A binder for this site on the Cyclic-phosphate processing Receiver domain-containing protein from Gammaproteobacteria faces a mixed surface. Aromatic and aliphatic side chains lie beside acidic and basic ones, so the problem is to cover nonpolar groups without leaving charges stripped of water and unpaired.

The target sequence is: MQVYLDDERATPEGWVRVYWPDEAIALLQTGEVTRISLDHDLGDDARGTGYDVIVWIEEAVIARGFRPPQIAVHSANPAARLRMQAGIEAIARAWADRANRAG

The starting design is a helical minibinder of 77 residues: MERVLEFARRLQAAESRKEKERLQYEYMEEHGKSAKEAAESFERLYEELIRRGASAEVRNLVAYLVAPFESLAKALQ

In silico complex, binder last:
Amino acid sequence: MQVYLDDERATPEGWVRVYWPDEAIALLQTGEVTRISLDHDLGDDARGTGYDVIVWIEEAVIARGFRPPQIAVHSANPAARLRMQAGIEAIARAWADRANRAG
Amino acid sequence: MERVLEFARRLQAAESRKEKERLQYEYMEEHGKSAKEAAESFERLYEELIRRGASAEVRNLVAYLVAPFESLAKALQ
Repeated sequence: MQVYLDDERATPEGWVRVYWPDEAIALLQTGEVTRISLDHDLGDDARGTGYDVIVWIEEAVIARGFRPPQIAVHSANPAARLRMQAGIEAIARAWADRANRAG
Repeated sequence: MERVLEFARRLQAAESRKEKERLQYEYMEEHGKSAKEAAESFERLYEELIRRGASAEVRNLVAYLVAPFESLAKALQ
């Protein structure tokens, strides 16, 4: 399953659209999400941003060895892209660290 | 089961957040359920599909019903 988190842009062919971070997180918890592409600004900061999904994934990797999907960012907000990209790199490091401890 | 999968496909086909929410409220009124009750009933169906070894395609459509009703239930609390 390929998940697209966005409130405005057209959904790419073959992707599943969600509108809020908690919807994306619920699908991630199935273990069936192989790729996720995230916008940051979703139109209501009280319901969260795409960054909240990255934070959840990192915690899930660290706390219980959740296998992360491939993560892309499609936000036009430059500061958000930098923050989200740093988070993606932290997820990759956390996942690699678990592989080193598996021995 | 076919009516549930048909509803999931309609929800996936919604072209805006407003249309998706409209379909959710239509379901809730037709069945006399809160967002939480809808989420719980679809979650039970999802867990049963796992136990029966249903295909990923069928499981994922039902998971797609659970997610937006759980989200809506949180938003309404």

All structures and binding outcomes here come from computation, not from measurement. Each round makes substitutions in the parent, meaning the best binder so far.

## Round 1: position 46

What does Tyr46Met, in the binder's helix 3, do to predicted affinity?

It lowers it, so the parent stays. Tyrosine only grazes target Thr30, and methionine finds no steady partner, although binder Glu21 gains a salt bridge to target Arg47. These contacts do not readily explain the loss.

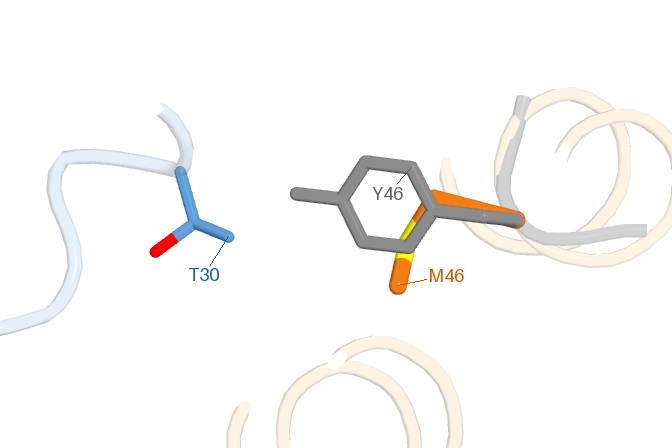
Tyr46Met beside target Thr30, with the old side chain gray, the new one orange and the target blue. Throughout, dashed lines are the polar contacts of just the one model drawn; the text follows the consensus of the predictions, so the two can differ.

## Round 2: position 60

How does Asn60His, in helix 4, compare with the parent?

It comes out far behind in the prediction. Asparagine rests against target Met1 and Glu32, whereas the histidine variant cannot be placed reliably. The ring may be too bulky for a space that suits a small amide.

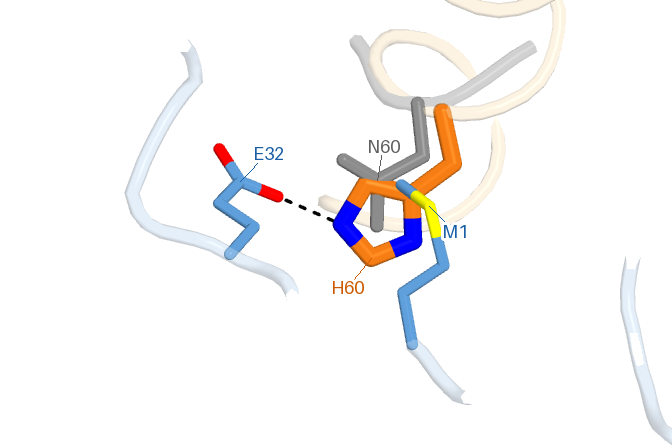
Asn60His with target Met1 and Glu32.

## Round 3: position 71

What follows from Ser71Trp in helix 4?

Predicted affinity falls steeply. Serine hydrogen-bonds to target Asp22 and Arg47 and lies against Glu23. With tryptophan, no dependable binding arrangement emerges, probably because the large indole cannot replace a hydroxyl in this polar cluster.

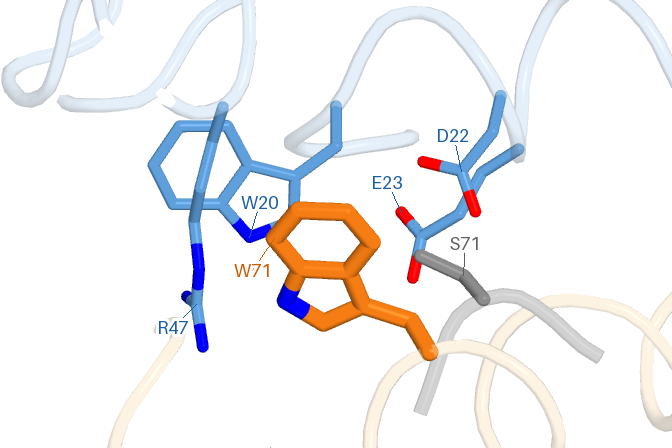
Ser71Trp among target Trp20, Asp22, Glu23 and Arg47.

## Round 4: position 74

Lys74Arg exchanges one positive side chain for another in helix 4; what is the result?

Predicted affinity is much higher, and this variant becomes the parent. Lysine scarcely reaches target Asp22, while arginine presses against it and forms a salt bridge. Its longer reach and broad guanidinium group plausibly suit that carboxylate.

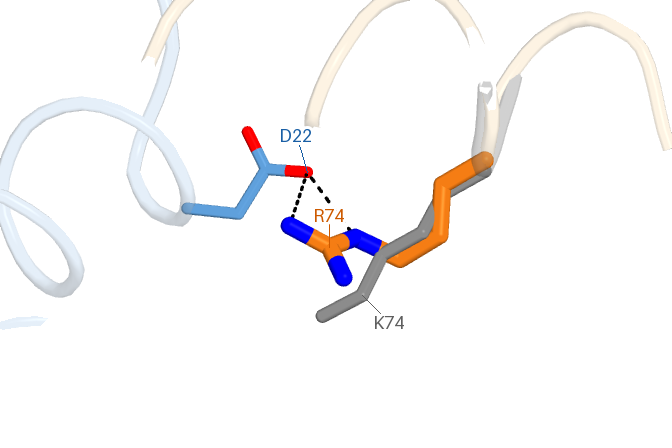
Lys74Arg beside target Asp22.

## Round 5: position 46

What happens when Tyr46Phe removes a hydroxyl from helix 3?

The modelled interface deteriorates sharply. The binder sits differently, with phenylalanine against target Arg83 and Ala86, whereas tyrosine brushes Thr30. Since methionine also lacks the hydroxyl, that group may matter, though no contact shows how.

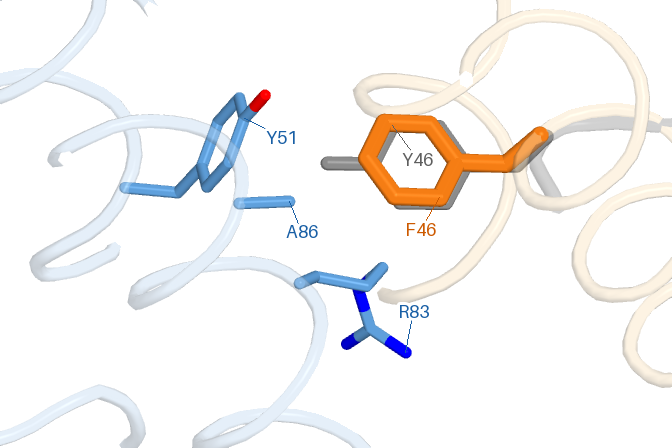
Tyr46Phe with target Tyr51, Arg83 and Ala86, the old binder laid onto the new pose.

## Round 6: position 67

How does Ala67Val fare in helix 4?

It is predicted to impair binding severely. Alanine fits against target Glu23 and Leu27; valine keeps both and adds Ala26. Its branched side chain may crowd the target helix, so an added contact need not help.

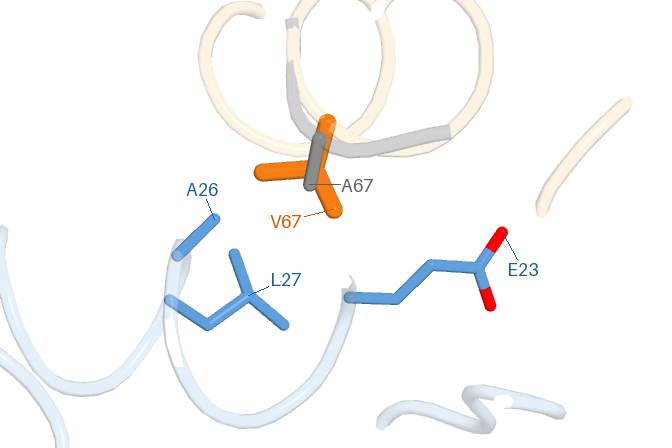
Ala67Val facing target Glu23, Ala26 and Leu27.

## Round 7: positions 12 and 15

What is the effect of Gln12Tyr/Glu15Gln, in helix 1 and the following loop?

Predicted affinity is much lower. Binder Gln12 only skims target Val16, whereas tyrosine leans on it and hydrogen-bonds to the backbone of target Trp15. Binder position 15 stays at the edge of target Tyr19, and binder Ala75 gains contact with target Arg47. These gains leave the loss unexplained, and neither substitution can be blamed alone.

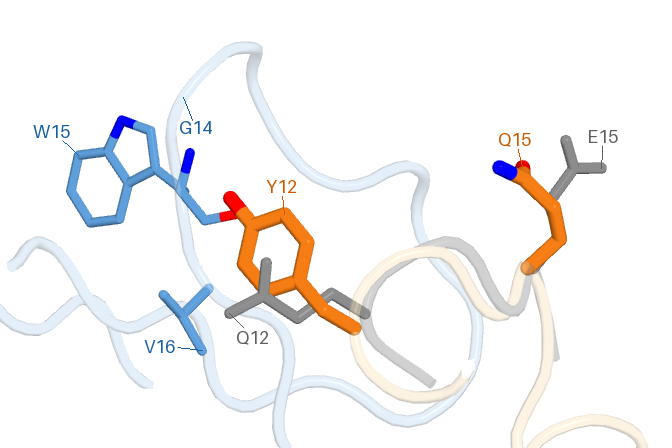
Gln12Tyr/Glu15Gln with target Gly14, Trp15 and Val16.

## Round 8: position 21

Where does Glu21Gln, which removes a charge from helix 2, leave the design?

Far behind the parent in the prediction. Glutamate lightly touches target Arg47, and glutamine keeps no lasting contact. Attraction between opposite charges may count even without a close pairing.

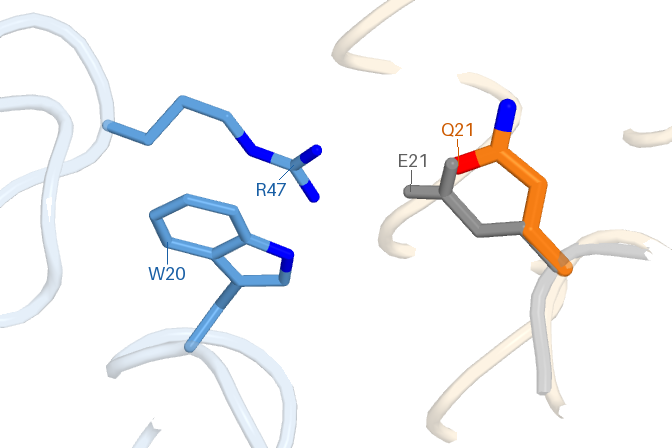
Glu21Gln near target Trp20 and Arg47.

## Round 9: position 17

How does the model respond to Arg17Phe in helix 2?

Predicted affinity falls a long way. Binder Arg17 lies against target Tyr19 and Trp20 and hydrogen-bonds to the backbone of Leu42. The variant has no reliable placement, perhaps because phenylalanine offers a flat surface without a polar tip.

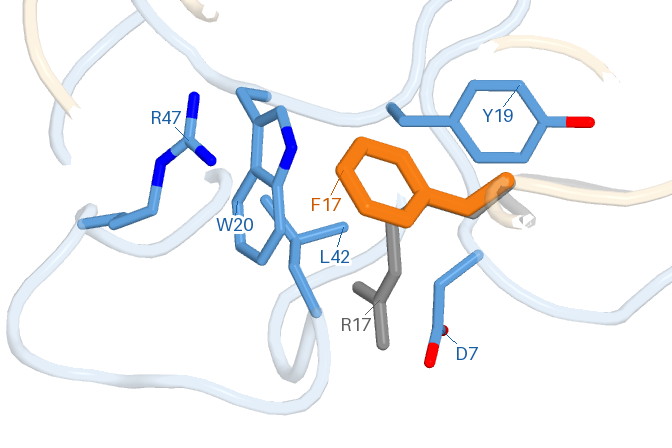
Arg17Phe laid onto the earlier design's pose, with target Tyr19, Trp20 and Leu42.

## Round 10: positions 17 and 60

What comes of Arg17Tyr/Asn60Glu, in helices 2 and 4?

The pair is predicted to impair binding greatly. In the parent, arginine engages target Tyr19, Trp20 and Leu42, and asparagine meets target Met1 and Glu32. The variant's position on the target is uncertain. The new glutamate could repel target Glu32, but this round cannot separate the substitutions.

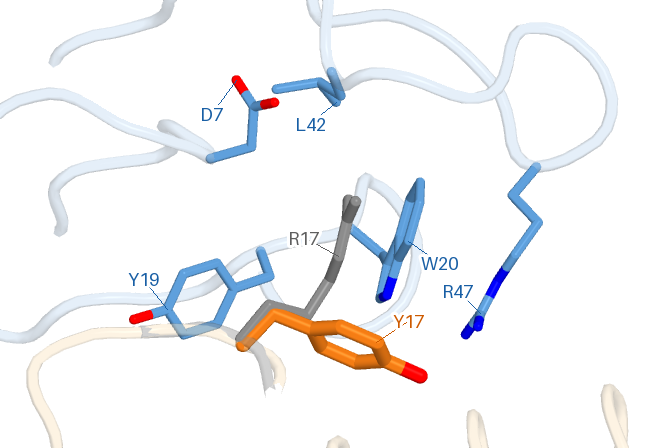
Arg17Tyr laid onto the earlier design's pose, with target Tyr19, Trp20 and Leu42.

## Round 11: position 63

Ala63Ser adds a hydroxyl to helix 4; with what consequence?

The modelled interface deteriorates badly. Alanine sits at the fringe of target Leu27 and Thr30, and serine yields no trustworthy complex. A hydroxyl may be costly beside leucine, and serine also favors helices less than alanine does.

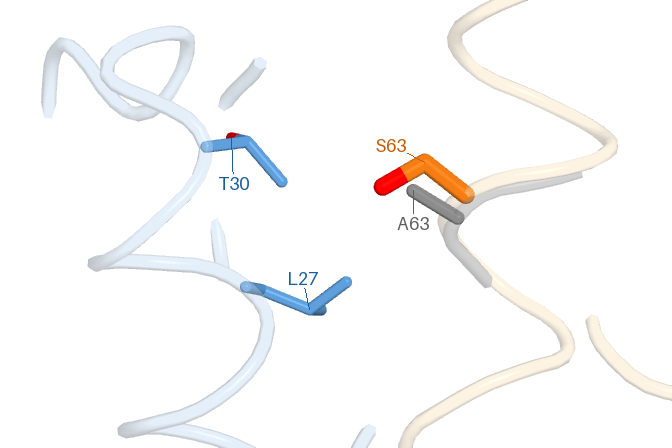
Ala63Ser laid onto the earlier design's pose, beside target Leu27 and Thr30.

## Round 12: position 20

How does Lys20Arg, in helix 2, affect the prediction?

Predicted affinity rises strongly, and Arg20 joins Arg74 in the new parent. Both lysine and arginine rest on target Tyr19 and form a salt bridge with Glu23, so the partners alone do not explain the gain. The flat guanidinium may meet ring and carboxylate with better geometry.

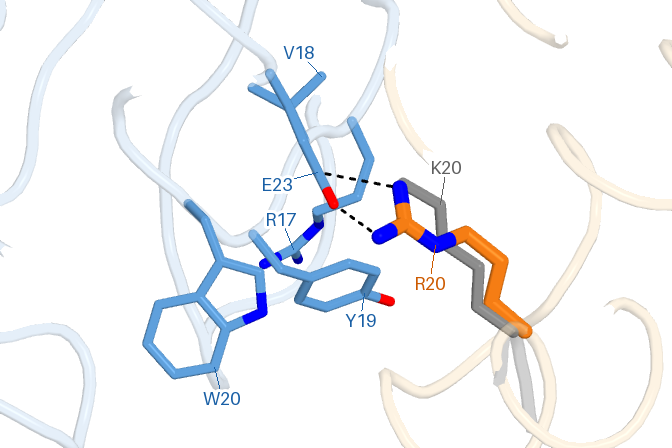
Lys20Arg with target Tyr19, Trp20 and Glu23.

## Round 13: positions 20 and 74

What does Arg20Gln/Arg74Lys do in helices 2 and 4?

It lowers predicted affinity sharply. Glutamine keeps the contact with target Tyr19 but loses the salt bridge to Glu23, while lysine gives up the bridge to target Asp22. Binder Arg17 gains a salt bridge to target Asp7 and loses a backbone hydrogen bond to target Tyr19. Round 4 suggests that Arg74Lys contributes to the loss; the share of Arg20Gln is unknown.

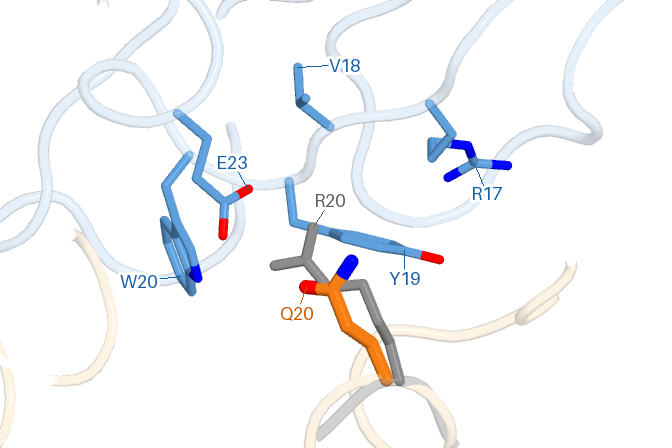
Arg20Gln with target Tyr19, Trp20 and Glu23.

## Round 14: positions 59 and 68

How does Arg59Asn/Pro68Ala, within helix 4, compare with the parent?

It comes out ahead in the prediction, and both substitutions are carried forward. Asparagine abandons arginine's salt bridge to target Glu32, and alanine, like proline, hardly meets target Glu23. Binder Ser71 gains a hydrogen bond to that glutamate, binder Ala67 loses its packing there, and binder Tyr64 loses its hydrogen bond to the backbone of target Arg17. Removing proline may relax the helix, but neither substitution is tested alone.

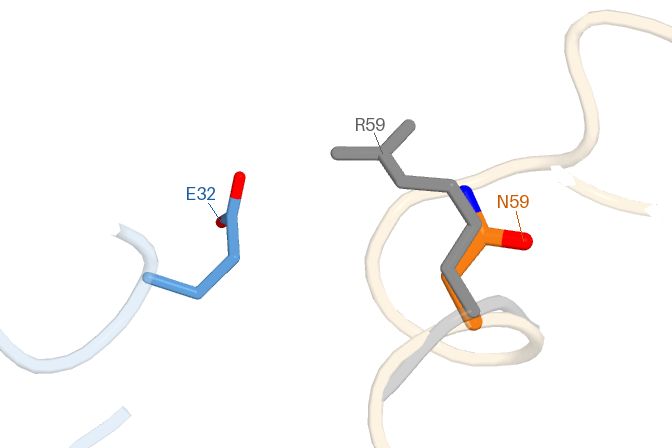
Arg59Asn beside target Glu32.

## Round 15: position 17

What does Arg17Tyr do on its own in helix 2?

Predicted affinity is about the same, and the parent keeps arginine. Tyrosine preserves the packing against target Tyr19 and Trp20, trading hydrogen bonds with target Tyr19 and Leu42 for one with Arg47. Binder Tyr64 regains its bond to the backbone of target Arg17. The hydroxyl may supply what phenylalanine lacks, and suspicion for round 10 shifts toward Asn60Glu, though the parent has changed since those rounds.

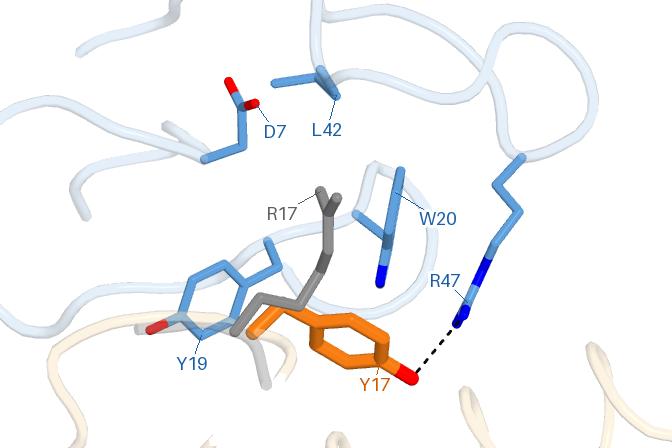
Arg17Tyr with target Tyr19, Trp20, Leu42 and Arg47.

## Round 16: position 71

What happens when Ser71Glu puts a carboxylate on helix 4?

Predicted affinity is far lower. Serine now hydrogen-bonds to target Asp22, Glu23 and Arg47, while the glutamate variant finds no convincing fit. The target's acids may repel it, and, as with tryptophan, size is a likely obstacle.

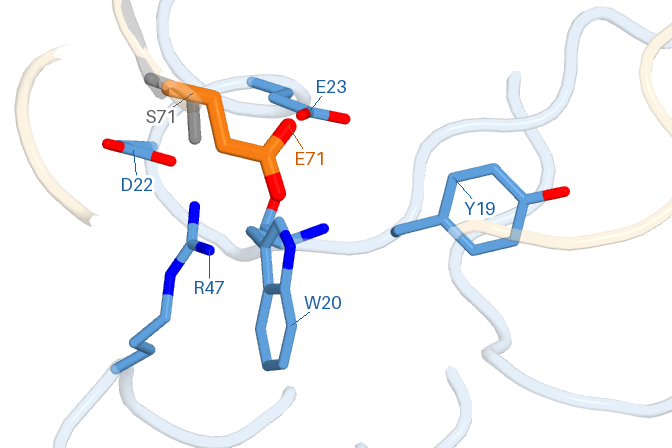
Ser71Glu laid onto the earlier design's pose, with target Asp22, Glu23 and Arg47.

## Round 17: position 14

How does Ala14Thr fare in the loop after helix 1?

The modelled interface is essentially unchanged, so the parent stays. Both residues merely brush target Tyr19, which suggests that threonine's extra atoms have little to engage.

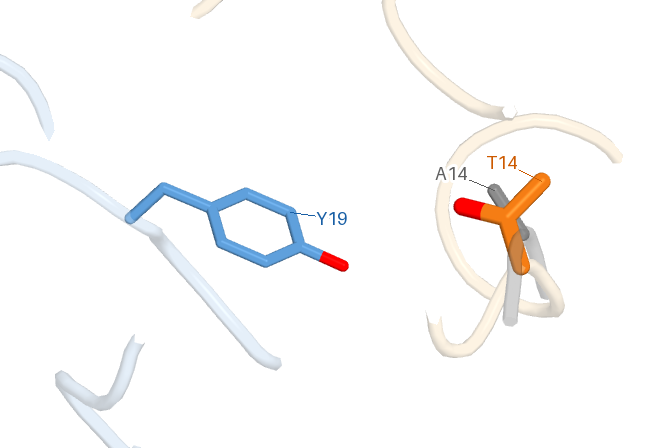
Ala14Thr near target Tyr19.

## What the target wants

The best design carries Lys20Arg/Arg59Asn/Pro68Ala/Lys74Arg and has a confidently modelled interface, with far higher predicted affinity than the start.

Its sequence is: MERVLEFARRLQAAESRKERERLQYEYMEEHGKSAKEAAESFERLYEELIRRGASAEVNNLVAYLVAAFESLARALQ

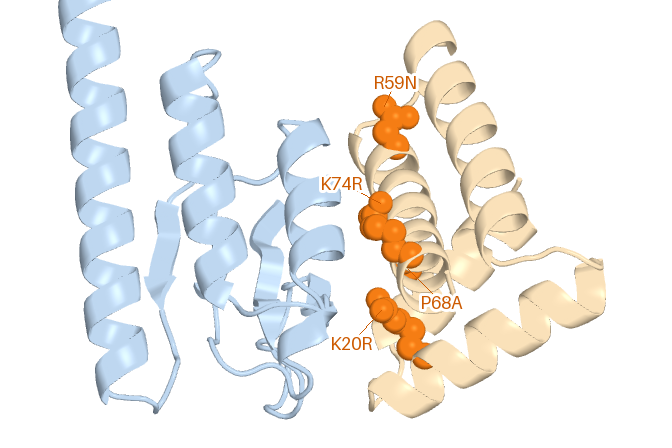
The final complex, with the target pale blue, the binder pale orange and side chains that differ from the start as orange spheres.

The predictions favor arginine over lysine at binder positions 20 and 74, paired with target Glu23 and Asp22 respectively. They also favor a small hydrogen-bonding residue, Ser71, facing those same acids and target Arg47. Over target Tyr19 and Trp20, binder position 17 appears to need both a packing surface and a polar tip, as arginine or tyrosine provides.

Along helix 4, the predictions favor compact residues: Asn60 against target Met1 and Glu32, and alanines at 63 and 67 near target Leu27. Binder Tyr64 covers target Val16, though no alternative is tested. Binder Asn59 and Ala68 are favored as a pair, and Glu21 and Tyr46 are worth keeping despite their faint contacts.

The predictions argue against added bulk at binder positions 60, 67 and 71, an acid at 71, a hydroxyl at 63, and phenylalanine at 17.